The target is an HPt domain-containing protein from Campylobacter.

Target sequence: MGLLEQLEIKYDLDIVGDFLTHFGIMVESLDPLIINLSRKDLFKNNIDELFRIFHNIKSASGFLQLDPIIKLSSLCEDILEEVRSKKNLYESASNELIDWLLLIADQMEIYRRDIENDEIYFHILNPKIIQIPRNLFS

Starting minibinder: SEEEAAEKYARDEIFVRKLERLVKKLREALDPDYLPVAKLALEAIEALAEDPDLAPDLRARLKKAKEDIEEVIREMEAMQ

This is the structural model for those sequences.
Amino acid sequence: MGLLEQLEIKYDLDIVGDFLTHFGIMVESLDPLIINLSRKDLFKNNIDELFRIFHNIKSASGFLQLDPIIKLSSLCEDILEEVRSKKNLYESASNELIDWLLLIADQMEIYRRDIENDEIYFHILNPKIIQIPRNLFS
Amino acid sequence: SEEEAAEKYARDEIFVRKLERLVKKLREALDPDYLPVAKLALEAIEALAEDPDLAPDLRARLKKAKEDIEEVIREMEAMQ
């Protein structure tokens, strides 16, 4: 029994449908925000928006008990909270952080497709994601 | 170099494609709750358009995406 079928048995179909629409929009918005973290004029605002998006993904996925998505968004929240607390001291994100966040966005898209395609299991986490960037700012 | 230009084109094309997909998703949902996300999409499109080295075919696709998201924003604002 695949991931989508399990959700549709456990939850109302319109709740599952609304989640998939919402999650798809949140995930698709990530790369535009992440890429522009190198721009001094967009850095601070985009950090705030990225934090809000991952917090929202965590909350939405938490409602449906989607553990891999909850865990990945929680990790991103933790890193982005550190970045957010120091953003006024710096002008842009490091390439290391940007590349890491792009890996996160790719992983979230994989999870989204895993649900939409009714895969039996979520794909495993890209092991590079475990390598937390040490240098967060440029 | 020719290799560096090809690598840039490939990365730029992926980014333009992702922006096109985001615009499409926002148009299909057409929900004013996503107005802030739509405005962020427009901002990202405008930022990429500032790159003087963006290939002409990608610039044309980006211009179309800008027109599309501007229409989506107007429609969302009209719904509020």
């Amino acid at each position: 029994m695949g991931l989508l079928e399990q959700l549709e048995i456990k939850y109302d179909l319109d709740i599952v449908g609304d989640f998939l629409t919402h999650f798809g929009i949140m995930v698709e918005s990530l790369d535009p925000l992440i890429i522009n973290l190198s721009r001094k004029d967009l850095f601070k605002n985009n950090i705030d928006e990225l934090f809000r998006i991952f917090h929202n993904i965590k909350s939405a996925s938490g409602f449906l008990q989607l553990d891999p998505i909850i865990k990945l968004s929680s990790l991103c929240e933790d890193i982005l909270e550190e970045v957010r607390s120091k953003k006024n001291l710096y002008e842009s994100a490091s390439n290391e952080l940007i590349d890491w966040l792009l890996l996160i966005a790719d992983q979230m898209e994989i999870y989204r497709r895993d649900i939409e395609n009714d895969e039996i299991y979520f794909h495993i986490l890209n092991p590079k994601i475990i390598q937390i960037p040490r240098n967060l700012f440029s | 170099s020719e290799e560096e230009a090809a690598e840039k084109y490939a990365r730029d094309e992926i980014f333009v494609r992702k922006l096109e997909r985001l615009v499409k998703k926002l148009r299909e949902a057409l929900d004013p709750d996503y107005l802030p996300v739509a405005k962020l999409a427009l901002e990202a499109i405008e930022a990429l358009a500032e790159d003087p080295d963006l290939a002409p075919d990608l610039r044309a696709r980006l211009k179309k995406a800008k027109e599309d998201i501007e229409e989506v924003i107007r429609e969302m604002e009209a719904m509020q």

All structures and binding effects described here were predicted by computation, and none was measured.

The first candidate carried E43T+A44M, which made it a far poorer predicted binder than the starting design. Both positions lie in the binder's second helix, where E43 had rested against target L42 and A44 had only grazed target P32 and N36. The variant could not be placed on the target with confidence, so there were no new contacts to inspect. Methionine may have been too large for the space, or threonine too short to reach L42, but the two effects could not be separated. The starting design remained the running best.

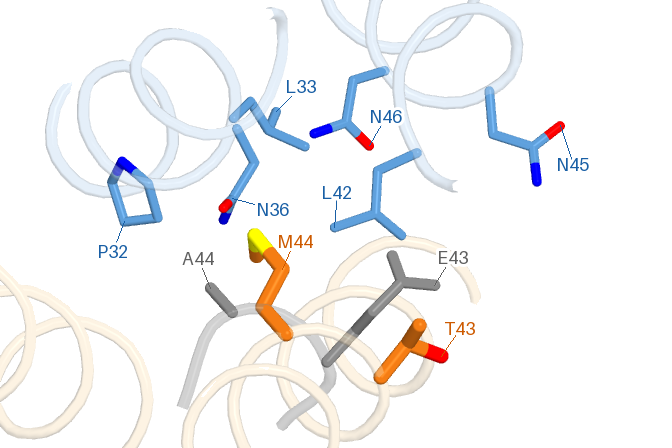
E43T+A44M near target P32, N36 and L42, with old side chains in gray, new ones in orange and target residues in blue. Here and below, any dashes link polar atoms that lie close in one sampled model; a bond that most other predictions lack is treated as absent in the text.

With K25Y+A44Y, the story was much weaker predicted binding. K25, in the binder's first helix, had lain against target G24, I25 and E28, with its positive charge close to target R112. Once tyrosines replaced both this lysine and the small A44, no reliable binding arrangement emerged. Two bulky rings could have crowded the interface, although either substitution might have caused the loss alone.

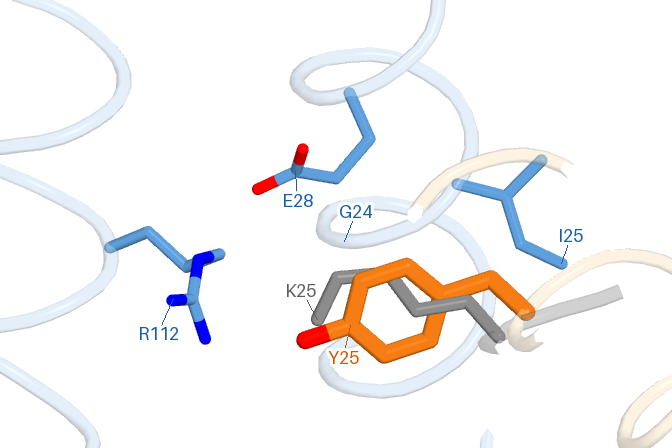
K25Y, shown with target G24, I25, E28 and R112.

When K25E was made by itself, predicted binding fell sharply. On paper, a glutamate could have turned the repulsion from target R112 into an attraction. However, binder position 25 also lay against the acidic target E28, and the modelled complex became uncertain. The likely lesson was that this position needed lysine's reach and positive charge beside E28 more than it needed relief from R112.

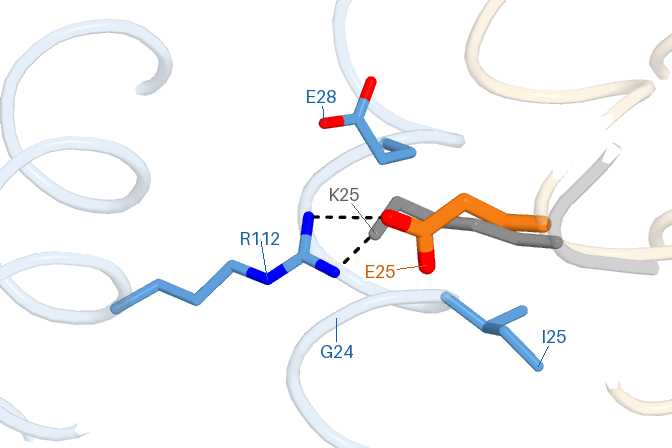
K25E beside target E28 and R112, with G24 and I25 also drawn.

The model said that K25V+L26F greatly weakened the interface. Binder L26 had made only marginal contact with target I25, and enlarging it while shortening its neighbor again left no dependable structure of the complex. The phenylalanine's share in this was unknown. Still, aromatic, acidic and branched replacements for K25 had now all accompanied large losses, consistent with a need for the lysine.

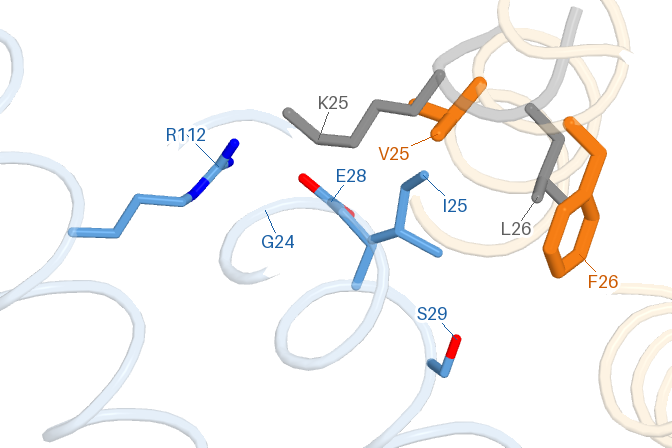
K25V+L26F, shown with target G24, I25, E28, S29 and R112.

Relative to the running best, still the starting design, Y34F gave a poorer predicted binder. Y34, in the loop between the binder's first two helices, had formed a hydrogen bond to target H22 and leaned on H22, I25 and M26. Phenylalanine, which lacks the hydroxyl, kept the packing on H22 and I25 but lost the hydrogen bond and the M26 contact. Binder K25 also slipped off target G24. Binder D31 picked up a hydrogen bond to H22, but this apparently did not compensate.

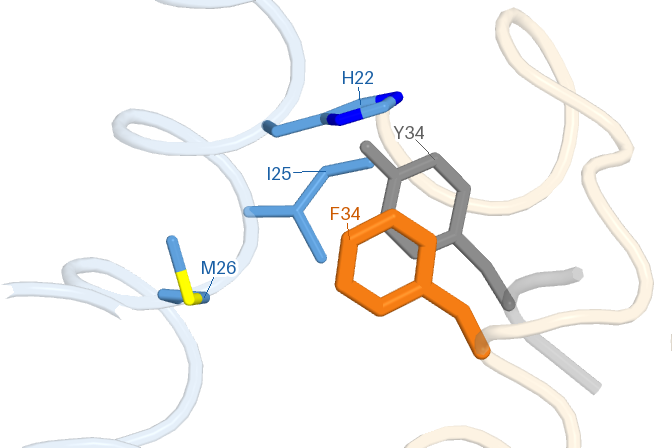
Y34F, shown with target H22, I25 and M26.

As for the R21K+L40K variant, it was predicted to bind better. In the first helix, binder R21 had touched target E28 while sitting near the like charge of target R113. Lysine kept the E28 contact without that close approach. In the second helix, binder L40 had packed against target L33 and E49, whereas K40 retained L33 and added hydrogen bonds to target N45 and N46.

Lysine plausibly suited position 40 because its carbon chain can cover a hydrophobic residue while its tip reaches polar ones. Either substitution could have supplied the gain, and both were carried forward in the new running best.

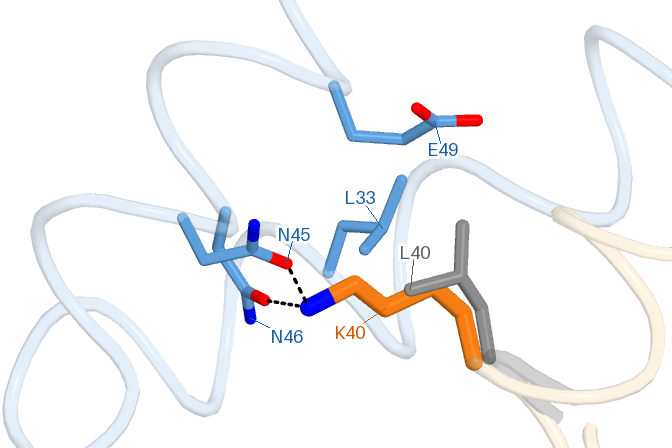
L40K, shown with target L33, N45, N46 and E49.

With F15L+Y34Q added, predicted binding stayed about where it was. Binder F15, in the first helix, had covered target P32 and I35, and the smaller leucine reached only I35. Q34 gave up the tyrosine's contacts with target H22, I25 and M26 and hydrogen-bonded to target E28 instead.

The binder also shifted on the target. Its R11 gained contacts with target N95 and D99, while its K18, L19 and K21 lost their packing on target D31, P32 and E28, respectively. Gains and losses seemed to cancel, and neither substitution was kept.

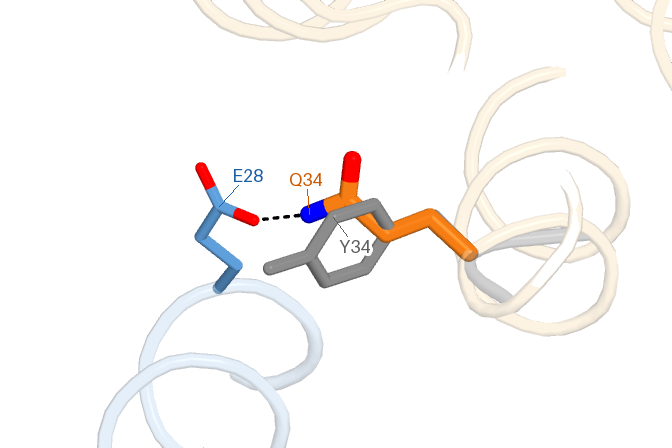
Y34Q beside target E28, with the old binder laid onto the new pose.

According to the model, K40S+A47D weakened the interface severely. Serine at binder position 40 still touched target L33 but lost the hydrogen bonds to N45 and N46. Further along the second helix, D47 kept the alanine's contact with target R39 and added a salt bridge to it, but binder E50 lost its own bridge to that arginine. The new ion pair thus only replaced an existing one, which may explain why it could not offset the lost hydrogen bonds. Neither substitution could be blamed individually.

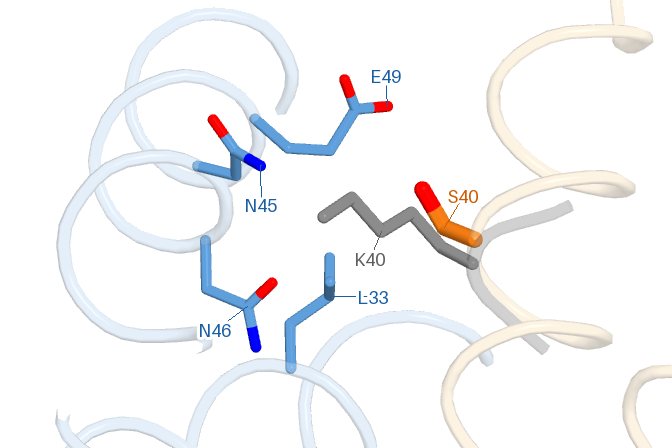
K40S, shown with target L33, N45, N46 and E49.

Compared with the running best, L19A made for a much poorer predicted binder. L19, in the binder's first helix, had sat against target P32, and alanine made no lasting contact with the target. A new contact between binder L26 and target I25 did not rescue it. Because this was a single substitution, it pointed directly to the value of the leucine, probably for burying nonpolar surface that a methyl group could not reach.

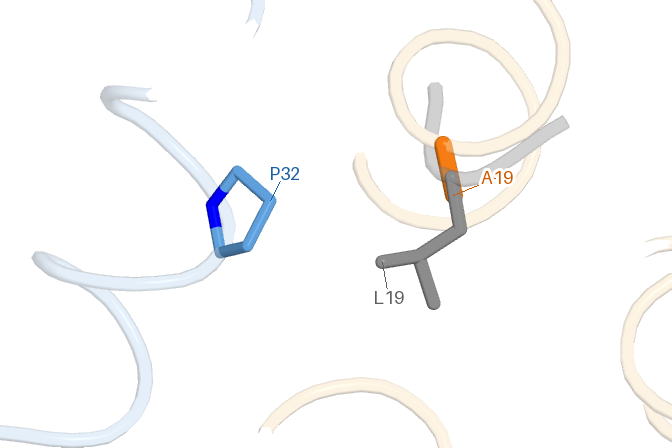
L19A, shown with target P32.

The K21H variant, for its part, was predicted to bind the target better. Binder K21 had rested on target E28, yet the histidine had no persistent target contact at all. Instead, the binder settled into a different position, where its R11 packed against and hydrogen-bonded to target N95 and formed a salt bridge with D99. Binder F15 left target P32 and lay against I35, I98 and L102. Binder K18 exchanged its salt bridge to target D31 for one to D106, and binder L22 lost contact with target S29.

The histidine's own contacts did not explain the gain. A shorter, mostly neutral side chain may simply have allowed the first helix to sit more favorably. K21H was carried forward, so the running best now held H21 and K40.

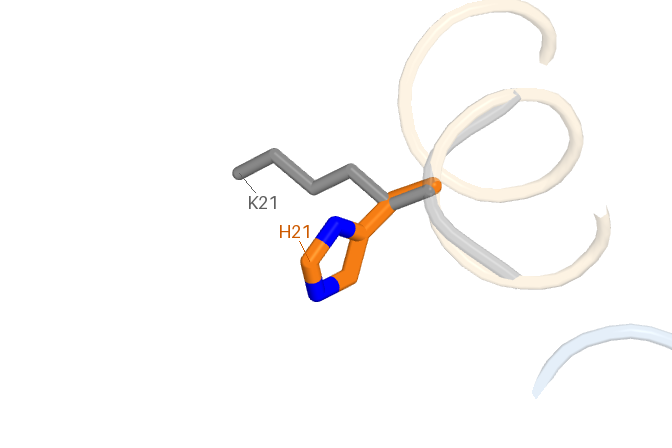
K21H, with the old binder laid onto the new pose and no target residue close enough to be drawn.

On making D33N+V37P, predicted binding dropped steeply. D33, in the binder's loop, had only brushed target T21 and I25, and asparagine held no stable contact. V37, early in the second helix, had packed against target E28, whereas proline merely skimmed target M26 and S29. The binder moved, regaining the older contacts of F15 with target P32 and K18 with target D31, while R11 lost target N95 and D99. Proline restricts the backbone and lacks an amide hydrogen, so it was a reasonable suspect, though this pair could not establish that.

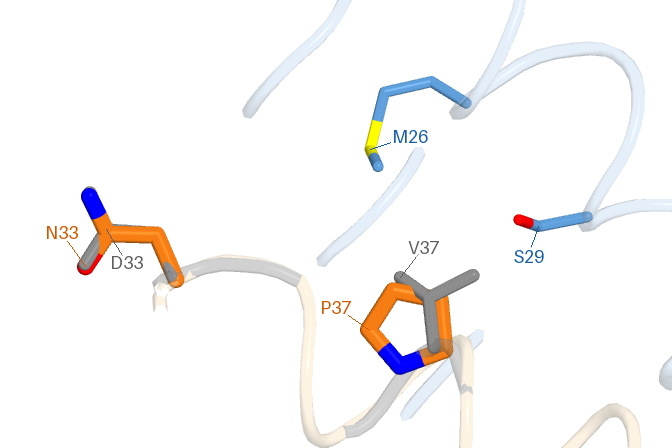
D33N+V37P near target M26 and S29, with the old binder laid onto the new pose.

The model indicated that V37P+K40L left a far weaker interface. Here binder P37 lay against target I25 instead of E28. In the running best, binder K40 had packed on target P32 and L33 and formed a salt bridge with E49. Leucine touched L33 and E49 but could not pair with the charge. The binder again shifted and lost the R11 contacts, so the cost of removing the lysine could not be disentangled from that of adding the proline.

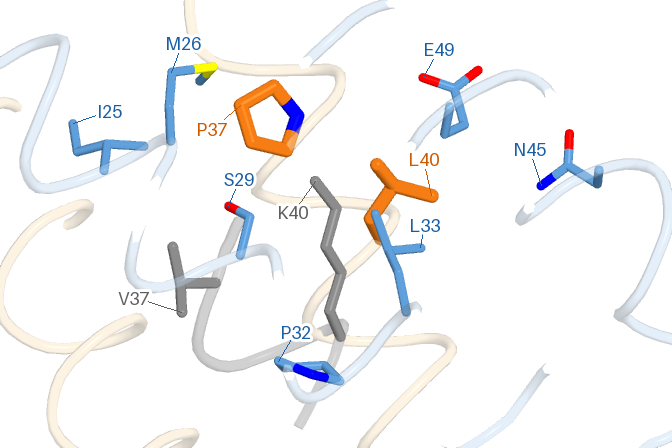
V37P+K40L, shown with target I25, M26, S29, P32, L33 and E49.

Set against the running best, V37K produced a far poorer predicted binder. The lysine left the valine's place on target E28, reaching out to form a salt bridge with target E49 and pack against I53. Those contacts looked attractive in isolation, but the binder was displaced and its R11 came away from target N95 and D99. A new salt bridge was apparently worth less than the arrangement that the compact valine had supported.

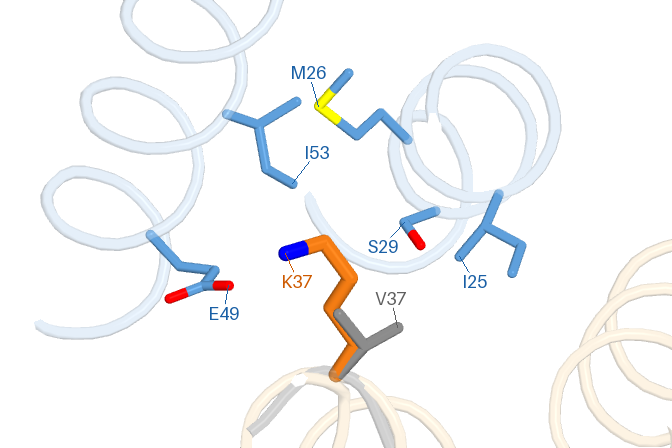
V37K, shown with target I25, M26, S29, E49 and I53, with the old binder laid onto the new pose.

For V37P alone, the verdict was much worse predicted binding. The proline lost target E28 and made only glancing contacts with M26, S29 and E49. Binder H21 gained a hydrogen bond to E28, and F15 and K18 returned to their older partners, while R11 was again detached. This substitution was therefore sufficient for a large loss without D33N or K40L. Since lysine had done similar harm, the common cause was probably loss of the valine's fit, beyond any effect of proline on the backbone.

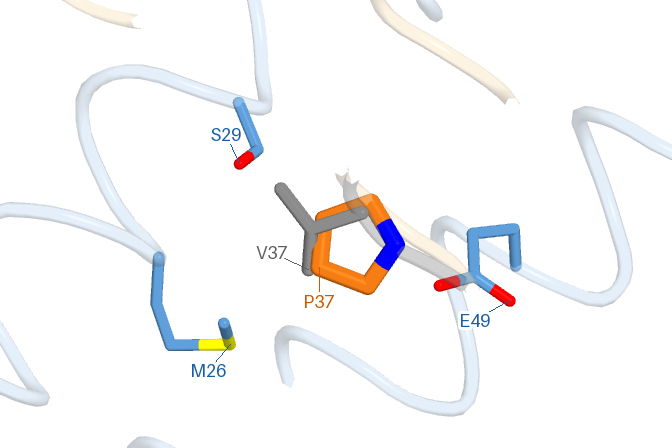
V37P near target M26, S29 and E49, with the old binder laid onto the new pose.

When F15Y was introduced, predicted binding held roughly steady. Tyrosine at binder position 15 lay against target I35, I98 and L102, just as phenylalanine had. Elsewhere, binder V37 gained a contact with target S29 and binder R11 lost its hydrogen bond to target N95. The ring seemed to do the work on this hydrophobic patch, with the hydroxyl tolerated but offering no advantage, and F15 was retained.

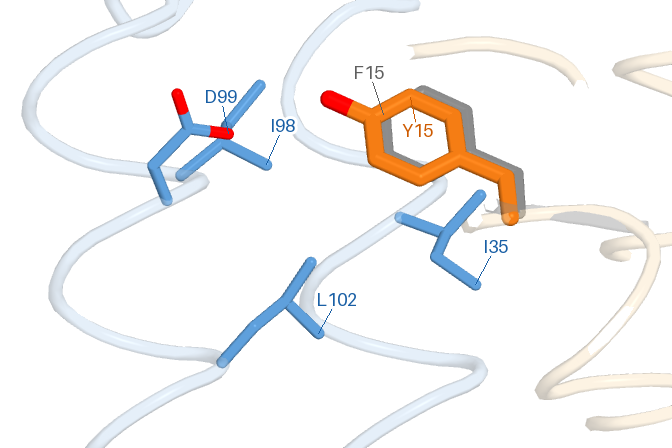
F15Y, shown with target I35, I98, D99 and L102.

In the model, V37P+E70Q weakened the interface. Binder P37 once more traded packing on target E28 for faint contacts with M26, S29 and E49, and the accompanying shift separated binder R11 from target N95 and D99. Position 70, in the binder's third helix, had no consistent target contact as either glutamate or glutamine. The loss was smaller than with V37P alone, a difference the contacts did not explain, and the running best was unchanged.

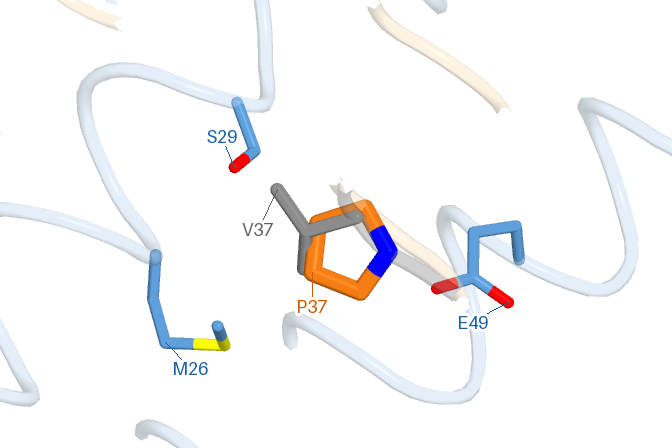
V37P near target M26, S29 and E49, with the old binder laid onto the new pose.

The best design overall was the K21H candidate, which differed from the start by R21H+L40K. It was predicted to bind far better than the starting design, and its interface was modelled with confidence.

Final minibinder: SEEEAAEKYARDEIFVRKLEHLVKKLREALDPDYLPVAKKALEAIEALAEDPDLAPDLRARLKKAKEDIEEVIREMEAMQ

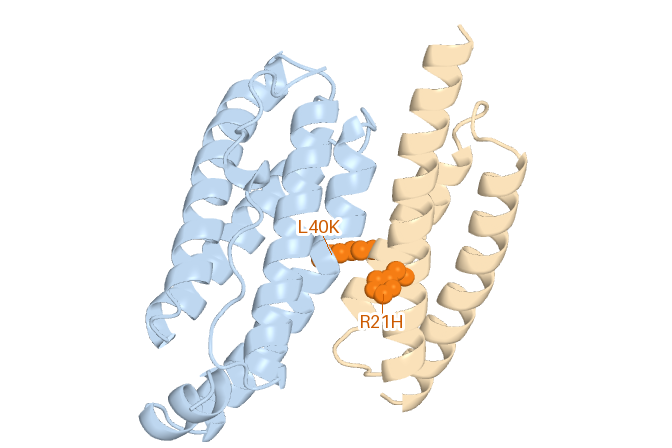
The whole final complex, with the target in pale blue, the binder in pale orange and the side chains that differ from the start as orange spheres.

For this target, the predictions favored a hydrophobic center bordered by positive side chains. In the binder's first helix, that meant an aromatic ring at position 15 against target I35, I98 and L102, with L19 on I35 and L22 on E28 and P32. Around these, binder R11 paired with target D99, K18 with D106, and K25 with E28 and E109. Histidine was preferred to lysine at binder position 21, despite making no steady contact.

In the loop and second helix, the favored design kept Y34 against target G24, I25 and E28 with a hydrogen bond to R112, and the compact V37 on E28. Its K40 spanned target P32, L33 and E49, and its E43 rested on L42. Small alanines at 44 and 47 sat against target P32 and R39, while binder E50 supplied the charge partner for R39.

The predictions disfavored replacing binder K25, trimming L19, or putting proline or lysine at 37, and they disfavored Y34F in the starting design. Bulky residues at 44, serine at 40 and aspartate at 47 were also suspect, though seen only in paired substitutions. A new salt bridge was no assurance of better predicted binding when it came at the expense of existing contacts.